Student: What is the target, and where does the binder sit?

Tutor: It is BgtE-5845, from the powdery mildew fungus Blumeria graminis. The site spans helix residues F34, V37 and H38, strand residues W25, C101 and L115, and loop residues including S23, K98, R99, L117, R118 and D119.

Student: Here is the target sequence: MRPFQLLSAIAVFNSLKIVAGESYWDCKGIPILFRTVHAAVELAFTSQPGSISGYPSICRTTPLRTGPDERRQFPLTDTGARWQGGGITYYVEATRDKRHCEVFGTAGGVYKCTLVLRD

And here is the starting antibody Fv: VH: QVQLQESGPGLVKPSETLSLTCAVSGYSIGENGRGGWIRQPPGKGLEWIGSIYEGWFYLYNPSLKSRVTISVDTSKNQFSLKLSSVTAADTAVYYCAGGKLRPHYFRNWGQGTLVTVSS VL: QSVLTQPPSVSAAPGQKVTISCSGSSSIDDDNKFSWYQQLPGTAPKLLIYDNNKRPSGIPDRFSGSKSGTSATLGITGLQTGDEADYYCGTSDNNIIFVFGGGTKLEIK

Structure prediction before any mutation:
Amino acid sequence: MRPFQLLSAIAVFNSLKIVAGESYWDCKGIPILFRTVHAAVELAFTSQPGSISGYPSICRTTPLRTGPDERRQFPLTDTGARWQGGGITYYVEATRDKRHCEVFGTAGGVYKCTLVLRD
Amino acid sequence: QVQLQESGPGLVKPSETLSLTCAVSGYSIGENGRGGWIRQPPGKGLEWIGSIYEGWFYLYNPSLKSRVTISVDTSKNQFSLKLSSVTAADTAVYYCAGGKLRPHYFRNWGQGTLVTVSS
Amino acid sequence: QSVLTQPPSVSAAPGQKVTISCSGSSSIDDDNKFSWYQQLPGTAPKLLIYDNNKRPSGIPDRFSGSKSGTSATLGITGLQTGDEADYYCGTSDNNIIFVFGGGTKLEIK
């Protein structure tokens, strides 16, 4: 078994989705697929805060912590697998109604990833 | 055969909430489908209101976002529009539109429904 | 802020050719793809052109589309009286999710 090739196969699979027109967030050249972000947002609001290695975490831009404006964060992988602990290279921040849904990277400090809608 | 059909009240009082539903057949709104709302004031052009992508991701026209909520009921294959705090300027024909897969355009359109905002 | 500007009207005689322009503001990405919609009087819009230059099934090849930078053009040849309608361009923009042009009324003399 070549572990290096297995990791490359996952990265190639995500790249093939981009070539086939899949939507993604561009994080300094690394695509984070729509489906990866969707699963993380669902976990952010179906899991108890902190229950998965300290996540989901609650963040706010206002003093109110309840109601539709509550924002939660959940880490993302670049492989499509569910994050279950360890280092945090990417994360999503969202509200339950998804009126806010943004993806961030952490390499070299926190930065916002760019949404790319592809057909 | 893809079909979309709008339904809802044709008369709404100022300051109340405009509420419409789009019934979809021929594709699944909850999978790789798109749904959107577009309006057209009498004698004027088309204005995109917002869209739902793949049954979970919402994007809104920034000029309307504070008053707009789009929602989906995947079990009925329907998506809905609520526009709060309406005024006479919100009088328009409202269209739902969409299609399967991730289109950058609106392939199929409903027939439209006139909503009048009047005392 | 993306804006799509179209002439308010164009006119031509039956059998002639017409072009309708759609000029995008500088904020429109060069990778944007344009679509065109026909709206006959009293009806819903209908997709004519997608992905800049492609026609859906059932749209005759006398309708054509092209793109140059942030601008698009709809061409209609062999004009028929049934082509009298409003024509809208639209594009999806990463900074502004979707925008329609103001529309162009085509009059057939």
């Amino acid at each position: 078994m070549r572990p290096f090739q297995l990791l490359s196969a996952i990265a190639v699979f995500n790249s093939l989705k981009i070539v086939a027109g899949e939507s993604y967030w561009d994080c300094k050249g690394i695509p984070i697929l729509f489906r990866t972000v969707h699963a993380a947002v669902e976990l952010a609001f179906t899991s108890q805060p902190g229950s998965i290695s300290g996540y989901p975490s609650i963040c706010r831009t206002t003093p109110l912590r309840t109601g539709p404006d509550e924002r939660r964060q959940f880490p993302l992988t670049d492989t499509g697998a569910r994050w279950q602990g360890g280092g945090i290279t990417y994360y999503v921040e969202a509200t339950r109604d998804k009126r806010h849904c943004e993806v961030f990277g952490t390499a070299g400090g926190v930065y916002k990833c760019t949404l790319v809608l592809r057909d | 055969q893809v079909q979309l059909q709008e339904s809802g009240p044709g008369l709404v009082k100022p300051s109340e909430t405009l509420s419409l539903t789009c019934a979809v057949s021929g594709y699944s709104i909850g999978e790789n489908g798109r749904g959107g709302w577009i309006r057209q004031p009498p004698g004027k052009g088309l204005e995109w209101i917002g869209s739902i992508y793949e049954g979970w991701f919402y994007l809104y026209n920034p000029s309307l976002k504070s008053r707009v909520t789009i929602s989906v009921d995947t079990s009925k294959n329907q998506f809905s529009l609520k526009l709060s705090s309406v005024t006479a300027a919100d009088t328009a024909v409202y269209y739902c539109a969409g299609g399967k897969l991730r289109p950058h355009y609106f392939r199929n359109w409903g027939q439209g429904t006139l909503v009048t905002v009047s005392s | 802020q993306s804006v799509l500007t179209q002439p308010p009207s164009v006119s031509a005689a039956p059998g002639q050719k017409v072009t309708i322009s759609c000029s995008g503001s500088s904020s429109i990405d060069d990778d944007n793809k344009f679509s065109w919609y026909q709206q006959l009087p009293g009806t819903a819009p209908k997709l004519l052109i997608y992905d800049n230059n492609k026609r859906p099934s059932g749209i005759p090849d006398r309708f054509s589309g092209s793109k140059s930078g942030t601008s698009a053009t709809l061409g209609i040849t062999g004009l028929q009286t049934g082509d009298e309608a409003d024509y809208y361009c639209g594009t999806s923009d990463n900074n502004i999710i979707f925008v329609f042009g103001g529309g162009t009324k085509l009059e057939i003399k």

Tutor: H: and L: mark its heavy and light chains, each numbered sequentially; target residues have no prefix. All structures and binding effects here are computed, not measured.

Student: What does the mutant H:L59P/H:R102W do?

Tutor: It brings a large predicted loss. H:L59 in CDR-H2 only grazes L115 and L117, as H:R102 in CDR-H3 does D119, and the mutant has no reliable pose. Proline might distort the backbone, or tryptophan might be too bulky.

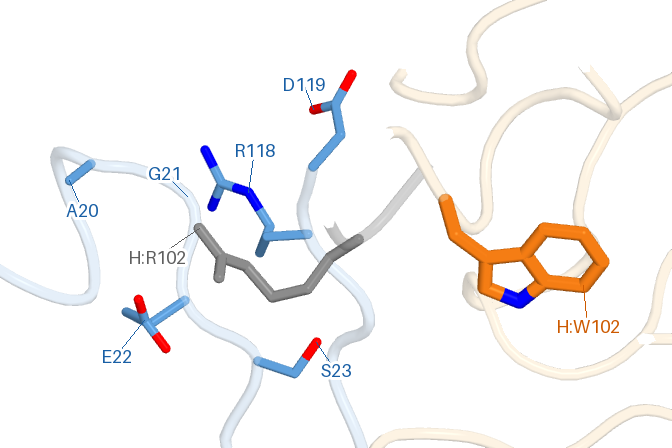
H:R102W overlaid on the earlier pose near S23, R118 and D119, with the old side chain gray, the new one orange and target residues blue. Here and below, any dashes link polar atoms that lie close in one sampled model; the text follows the consensus of the predictions, so the two can differ.

Student: And H:E54D/H:L59I?

Tutor: Computed binding goes up, making this the current lead. The shorter acid at H:54 still rests on F34, while H:I59 has no consistent contact. Elsewhere, D119 loses its salt bridge with L:K33 and its packing with H:H104, so the contacts don't explain the gain.

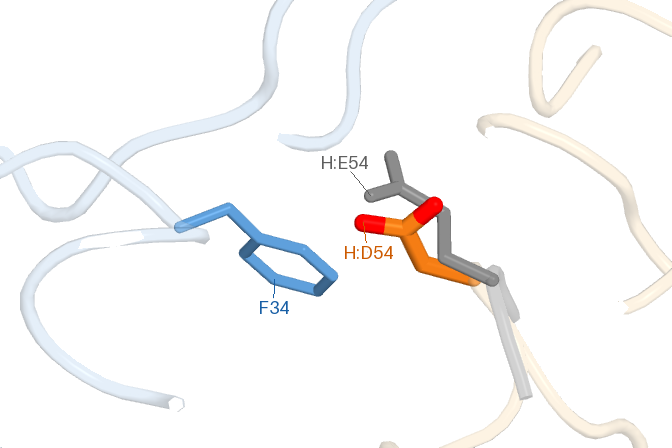
H:E54D beside F34.

Student: What about H:W56L?

Tutor: That is expected to reduce affinity sharply. In CDR-H2, H:W56 lies against W25, F34, V37, H38, K98 and C101. With leucine there is no dependable pose, probably because it cannot cover this largely nonpolar patch as the broad indole does.

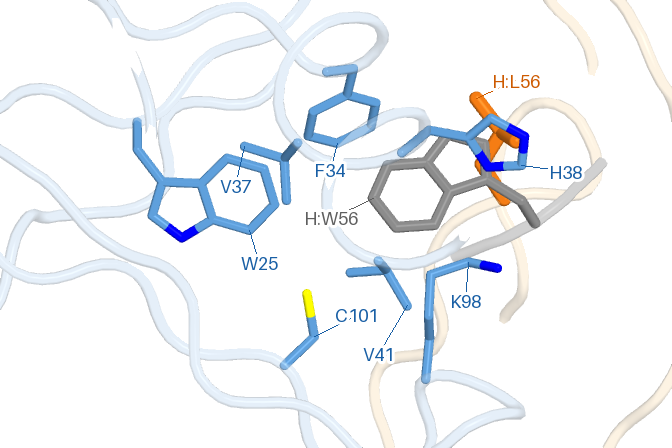
H:W56L with W25, F34, V37, H38, K98 and C101.

Student: How does H:Y60P fare?

Tutor: Computed binding stays about level, so the current lead stands. The CDR-H2 tyrosine leans on R99, and proline gives up that contact, which suggests it contributes little.

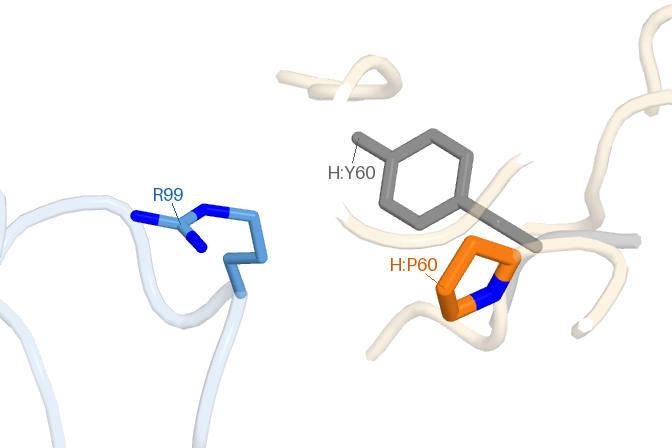
H:Y60P beside R99.

Student: What happens with H:L101M/H:H104Q?

Tutor: There is no clear predicted difference, and neither change is kept. In CDR-H3, methionine skims R118 and D119 just as leucine does. Glutamine turns the histidine's faint contact with L117 into a backbone hydrogen bond, without evident benefit to the pair.

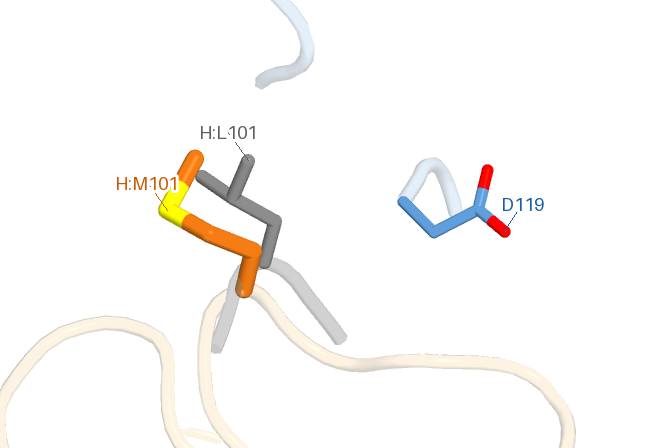
H:L101M beside D119.

Student: And H:D54F?

Tutor: Computed binding drops steeply. Aspartate sits against F34, and although another ring might seem a natural partner, no convincing pose emerges. The space may be too tight, or the loop may need a polar residue here.

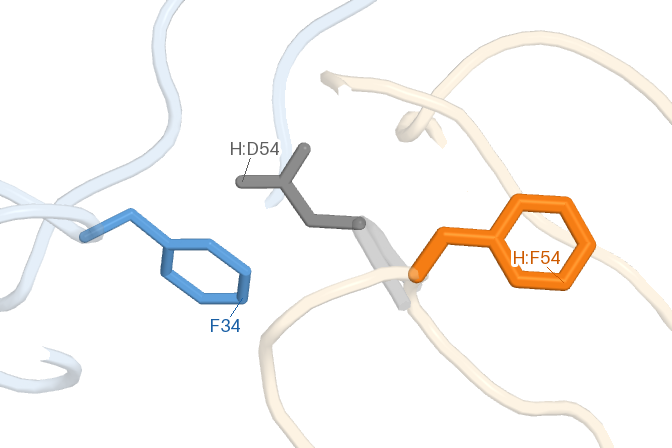
H:D54F overlaid on the earlier pose beside F34.

Student: What comes of H:W56V/H:Y58F?

Tutor: A large predicted loss, with no trustworthy pose. H:Y58, which rests on K98, sheds only its hydroxyl, whereas valine removes the ring system covering the patch around F34. Given the leucine result, H:W56V is the likelier cause.

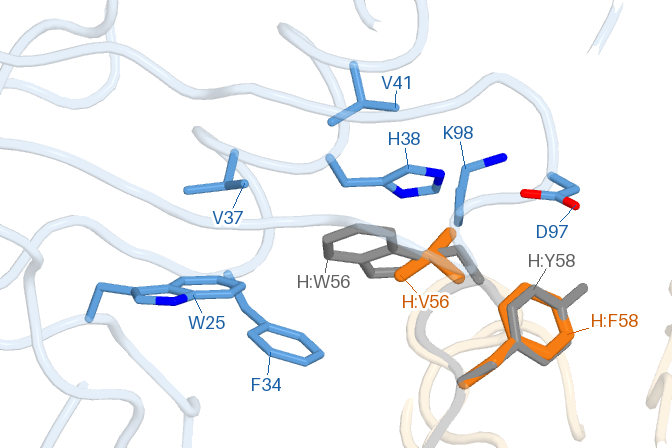
H:W56V/H:Y58F overlaid on the earlier pose near F34, V37, H38 and K98.

Student: How about H:Y53E/H:W56Q?

Tutor: Affinity is expected to fall heavily, and the pose becomes uncertain. In the current lead, H:Y53 of CDR-H2 lies on L117 and H:W56 covers its patch. Smaller polar side chains plausibly suit neither surface, though their effects cannot be separated.

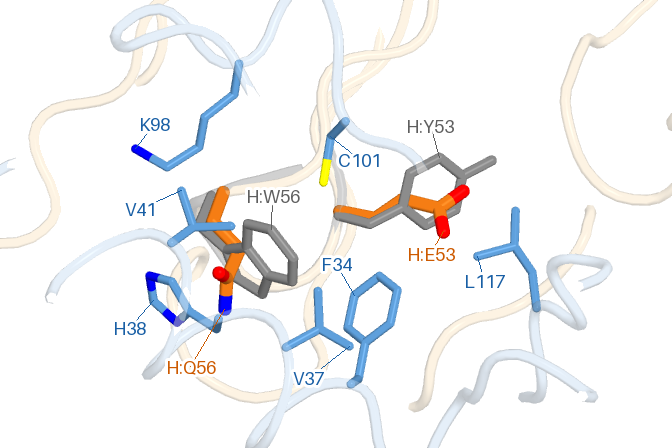
H:Y53E/H:W56Q overlaid on the earlier pose near F34, H38 and L117.

Student: And H:Y53R/H:D54S?

Tutor: Computed binding goes far down, without a reliable pose. The mutant replaces both the ring on L117 and the acid on F34. Arginine may be a poor partner for leucine, or serine may fail to hold the loop's shape.

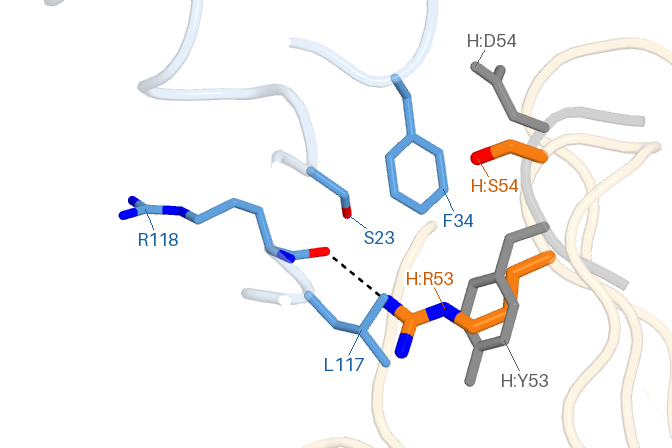
H:Y53R/H:D54S with S23, F34, L117 and R118.

Student: What does L:I96K do?

Tutor: It gives a predicted gain and becomes the current lead. In CDR-L3, isoleucine hardly reaches L115, whereas lysine lies against both L115 and L117. Its long hydrocarbon stem probably supplies the reach. Framework residue H:K65 also gains packing on R99 and a hydrogen bond to its backbone.

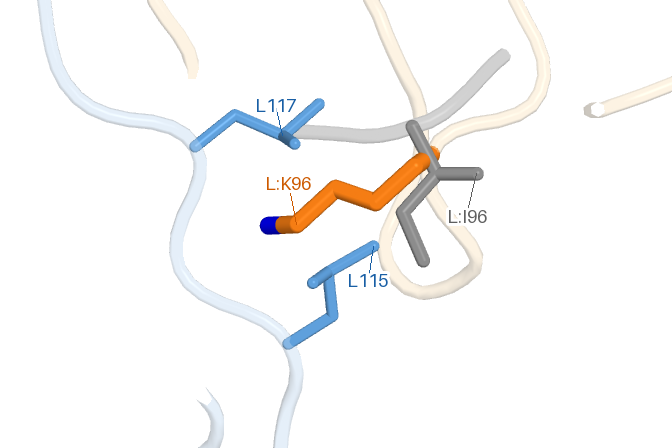
L:I96K with L115 and L117.

Student: What about H:F57Y/L:K96G?

Tutor: That is expected to reduce affinity. Tyrosine keeps the CDR-H2 phenylalanine's contacts with W25, F34, C101 and L115, but glycine lets go of L115 and only brushes L117. Losing the lysine's packing is a plausible cause, though a hydroxyl in nonpolar surroundings could also cost something.

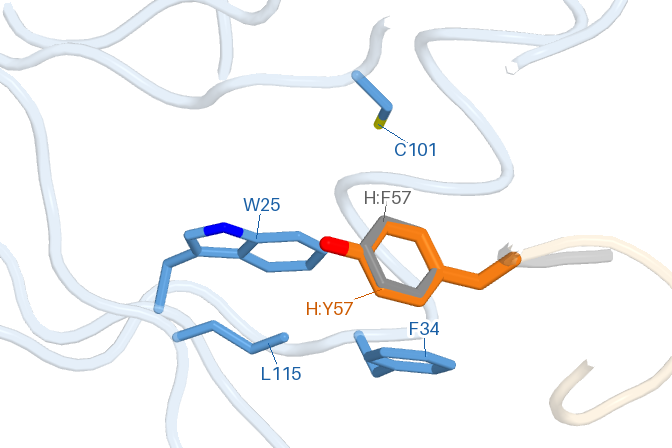
H:F57Y with W25, F34, C101 and L115.

Student: And H:Y58F/H:P103L?

Tutor: The prediction hardly moves, so the current lead stays. Phenylalanine rests on K98 as tyrosine does, suggesting the hydroxyl is dispensable. In CDR-H3, leucine packs against D119, which proline only grazes, and L:D51 no longer sits near that like charge, yet no net benefit appears.

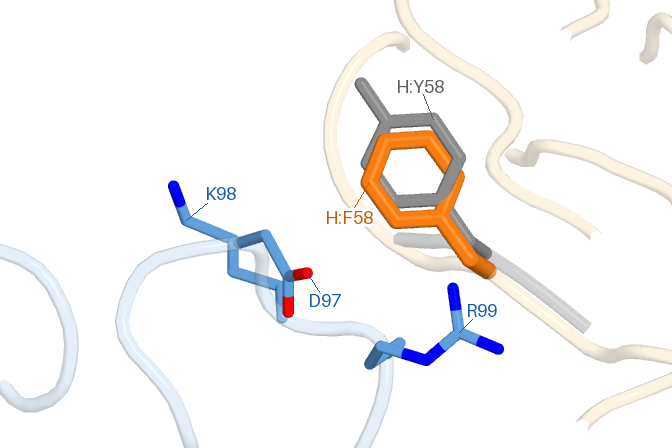
H:Y58F with D97, K98 and R99.

Student: How does H:I59L/H:Y60R turn out?

Tutor: Computed binding is essentially unchanged, and the pair is not kept. Leucine firms up a faint contact with L115, while arginine keeps the packing on R99 and adds a hydrogen bond to its backbone. H:Y58 gains backbone partners in D97 and R99, but H:K65 loses its hold on R99, so these shifts may cancel.

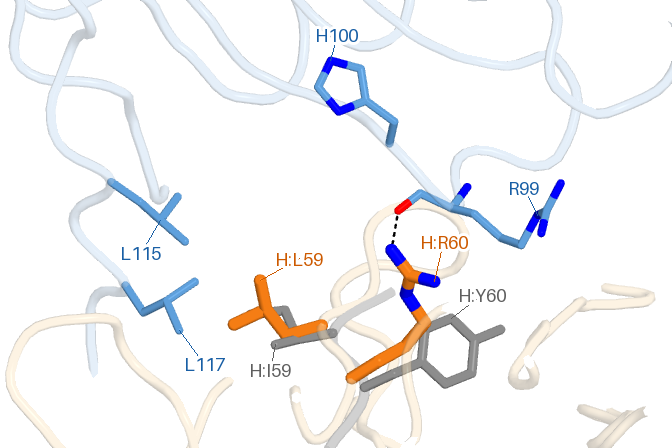
H:I59L/H:Y60R with R99, H100, L115 and L117.

Student: What about H:D54E/H:W56L?

Tutor: The predicted loss is large. Glutamate stays on F34 and hydrogen-bonds to S23, but approaches the negative E22. Leucine keeps F34 and H38 and forms a backbone hydrogen bond with K98, yet loses V37 and C101. H:F57 leaves L115 for V37, H38 and K98, as if filling the vacancy. Since the starting design accommodates glutamate, the missing tryptophan is the stronger suspect.

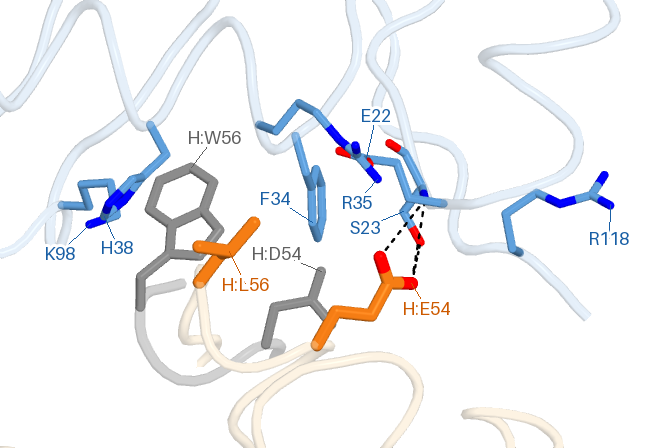
H:D54E/H:W56L with E22, S23, F34, H38 and K98.

Student: And H:Y60F/H:R102H?

Tutor: This pair is expected to enhance affinity and becomes the current lead. Phenylalanine stays on R99, though H:K65 stops packing there. H:R102 hydrogen-bonds to S23 and the backbone of G21. Histidine gives up G21, keeps S23, settles against F34 and L117, and pairs backbone to backbone with R118. That compact fit may explain the gain, but neither change appears alone.

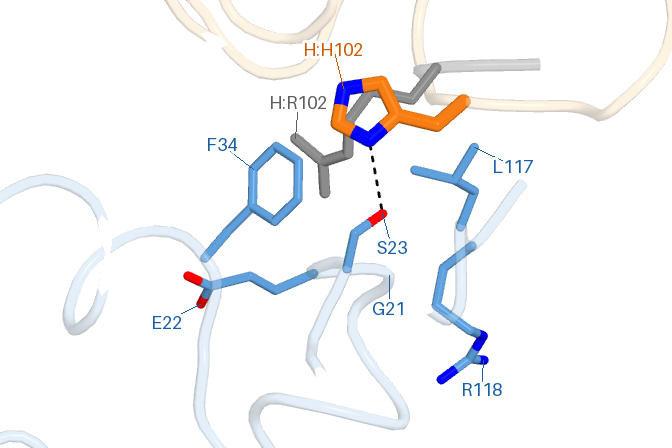
H:R102H with G21, S23, F34, L117 and R118.

Student: Which design is best overall?

Tutor: That one, carrying H:E54D/H:L59I/H:Y60F/H:R102H/L:I96K. It has a confidently modelled interface and a large predicted gain over the start.

Its sequence is: VH: QVQLQESGPGLVKPSETLSLTCAVSGYSIGENGRGGWIRQPPGKGLEWIGSIYDGWFYIFNPSLKSRVTISVDTSKNQFSLKLSSVTAADTAVYYCAGGKLHPHYFRNWGQGTLVTVSS VL: QSVLTQPPSVSAAPGQKVTISCSGSSSIDDDNKFSWYQQLPGTAPKLLIYDNNKRPSGIPDRFSGSKSGTSATLGITGLQTGDEADYYCGTSDNNKIFVFGGGTKLEIK

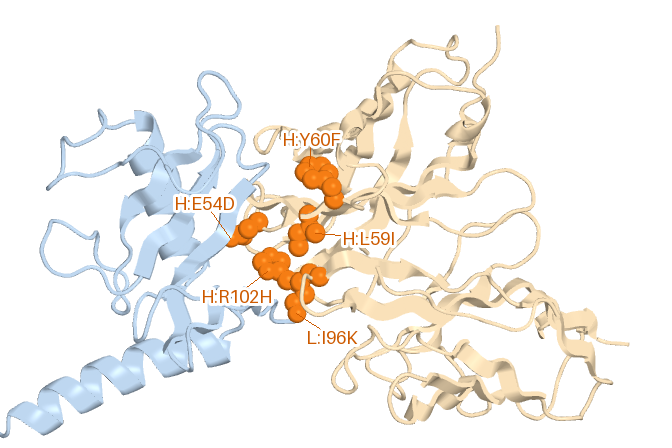
The whole final complex, with the target pale blue, the binder pale orange and side chains that differ from the start as orange spheres.

Student: So what does this target want from a binder?

Tutor: The predictions favor an aromatic CDR-H2 over the surface around F34. Tryptophan at H:56 has the strongest support, since every mutant replacing it brings a large predicted loss. Beside it, the best design keeps H:F57 against W25, C101 and L115, H:Y53 on F34 and L117, and a short acid at H:54.

Around that core, they favor a long side chain such as lysine at L:96 to reach L115 and L117 and, less certainly, a compact polar ring at H:102. Either tyrosine or phenylalanine serves at H:58 against K98, and H:60 is permissive. Framework residues H:K65 and H:V68 hold R99 through backbone hydrogen bonds, while a salt bridge to D119 appears unnecessary.

They argue against shrinking H:56 or placing a bulky ring at H:54. Charges at H:53, proline at H:59, tryptophan at H:102 and glycine at L:96 are also suspect, although each appears only alongside another change.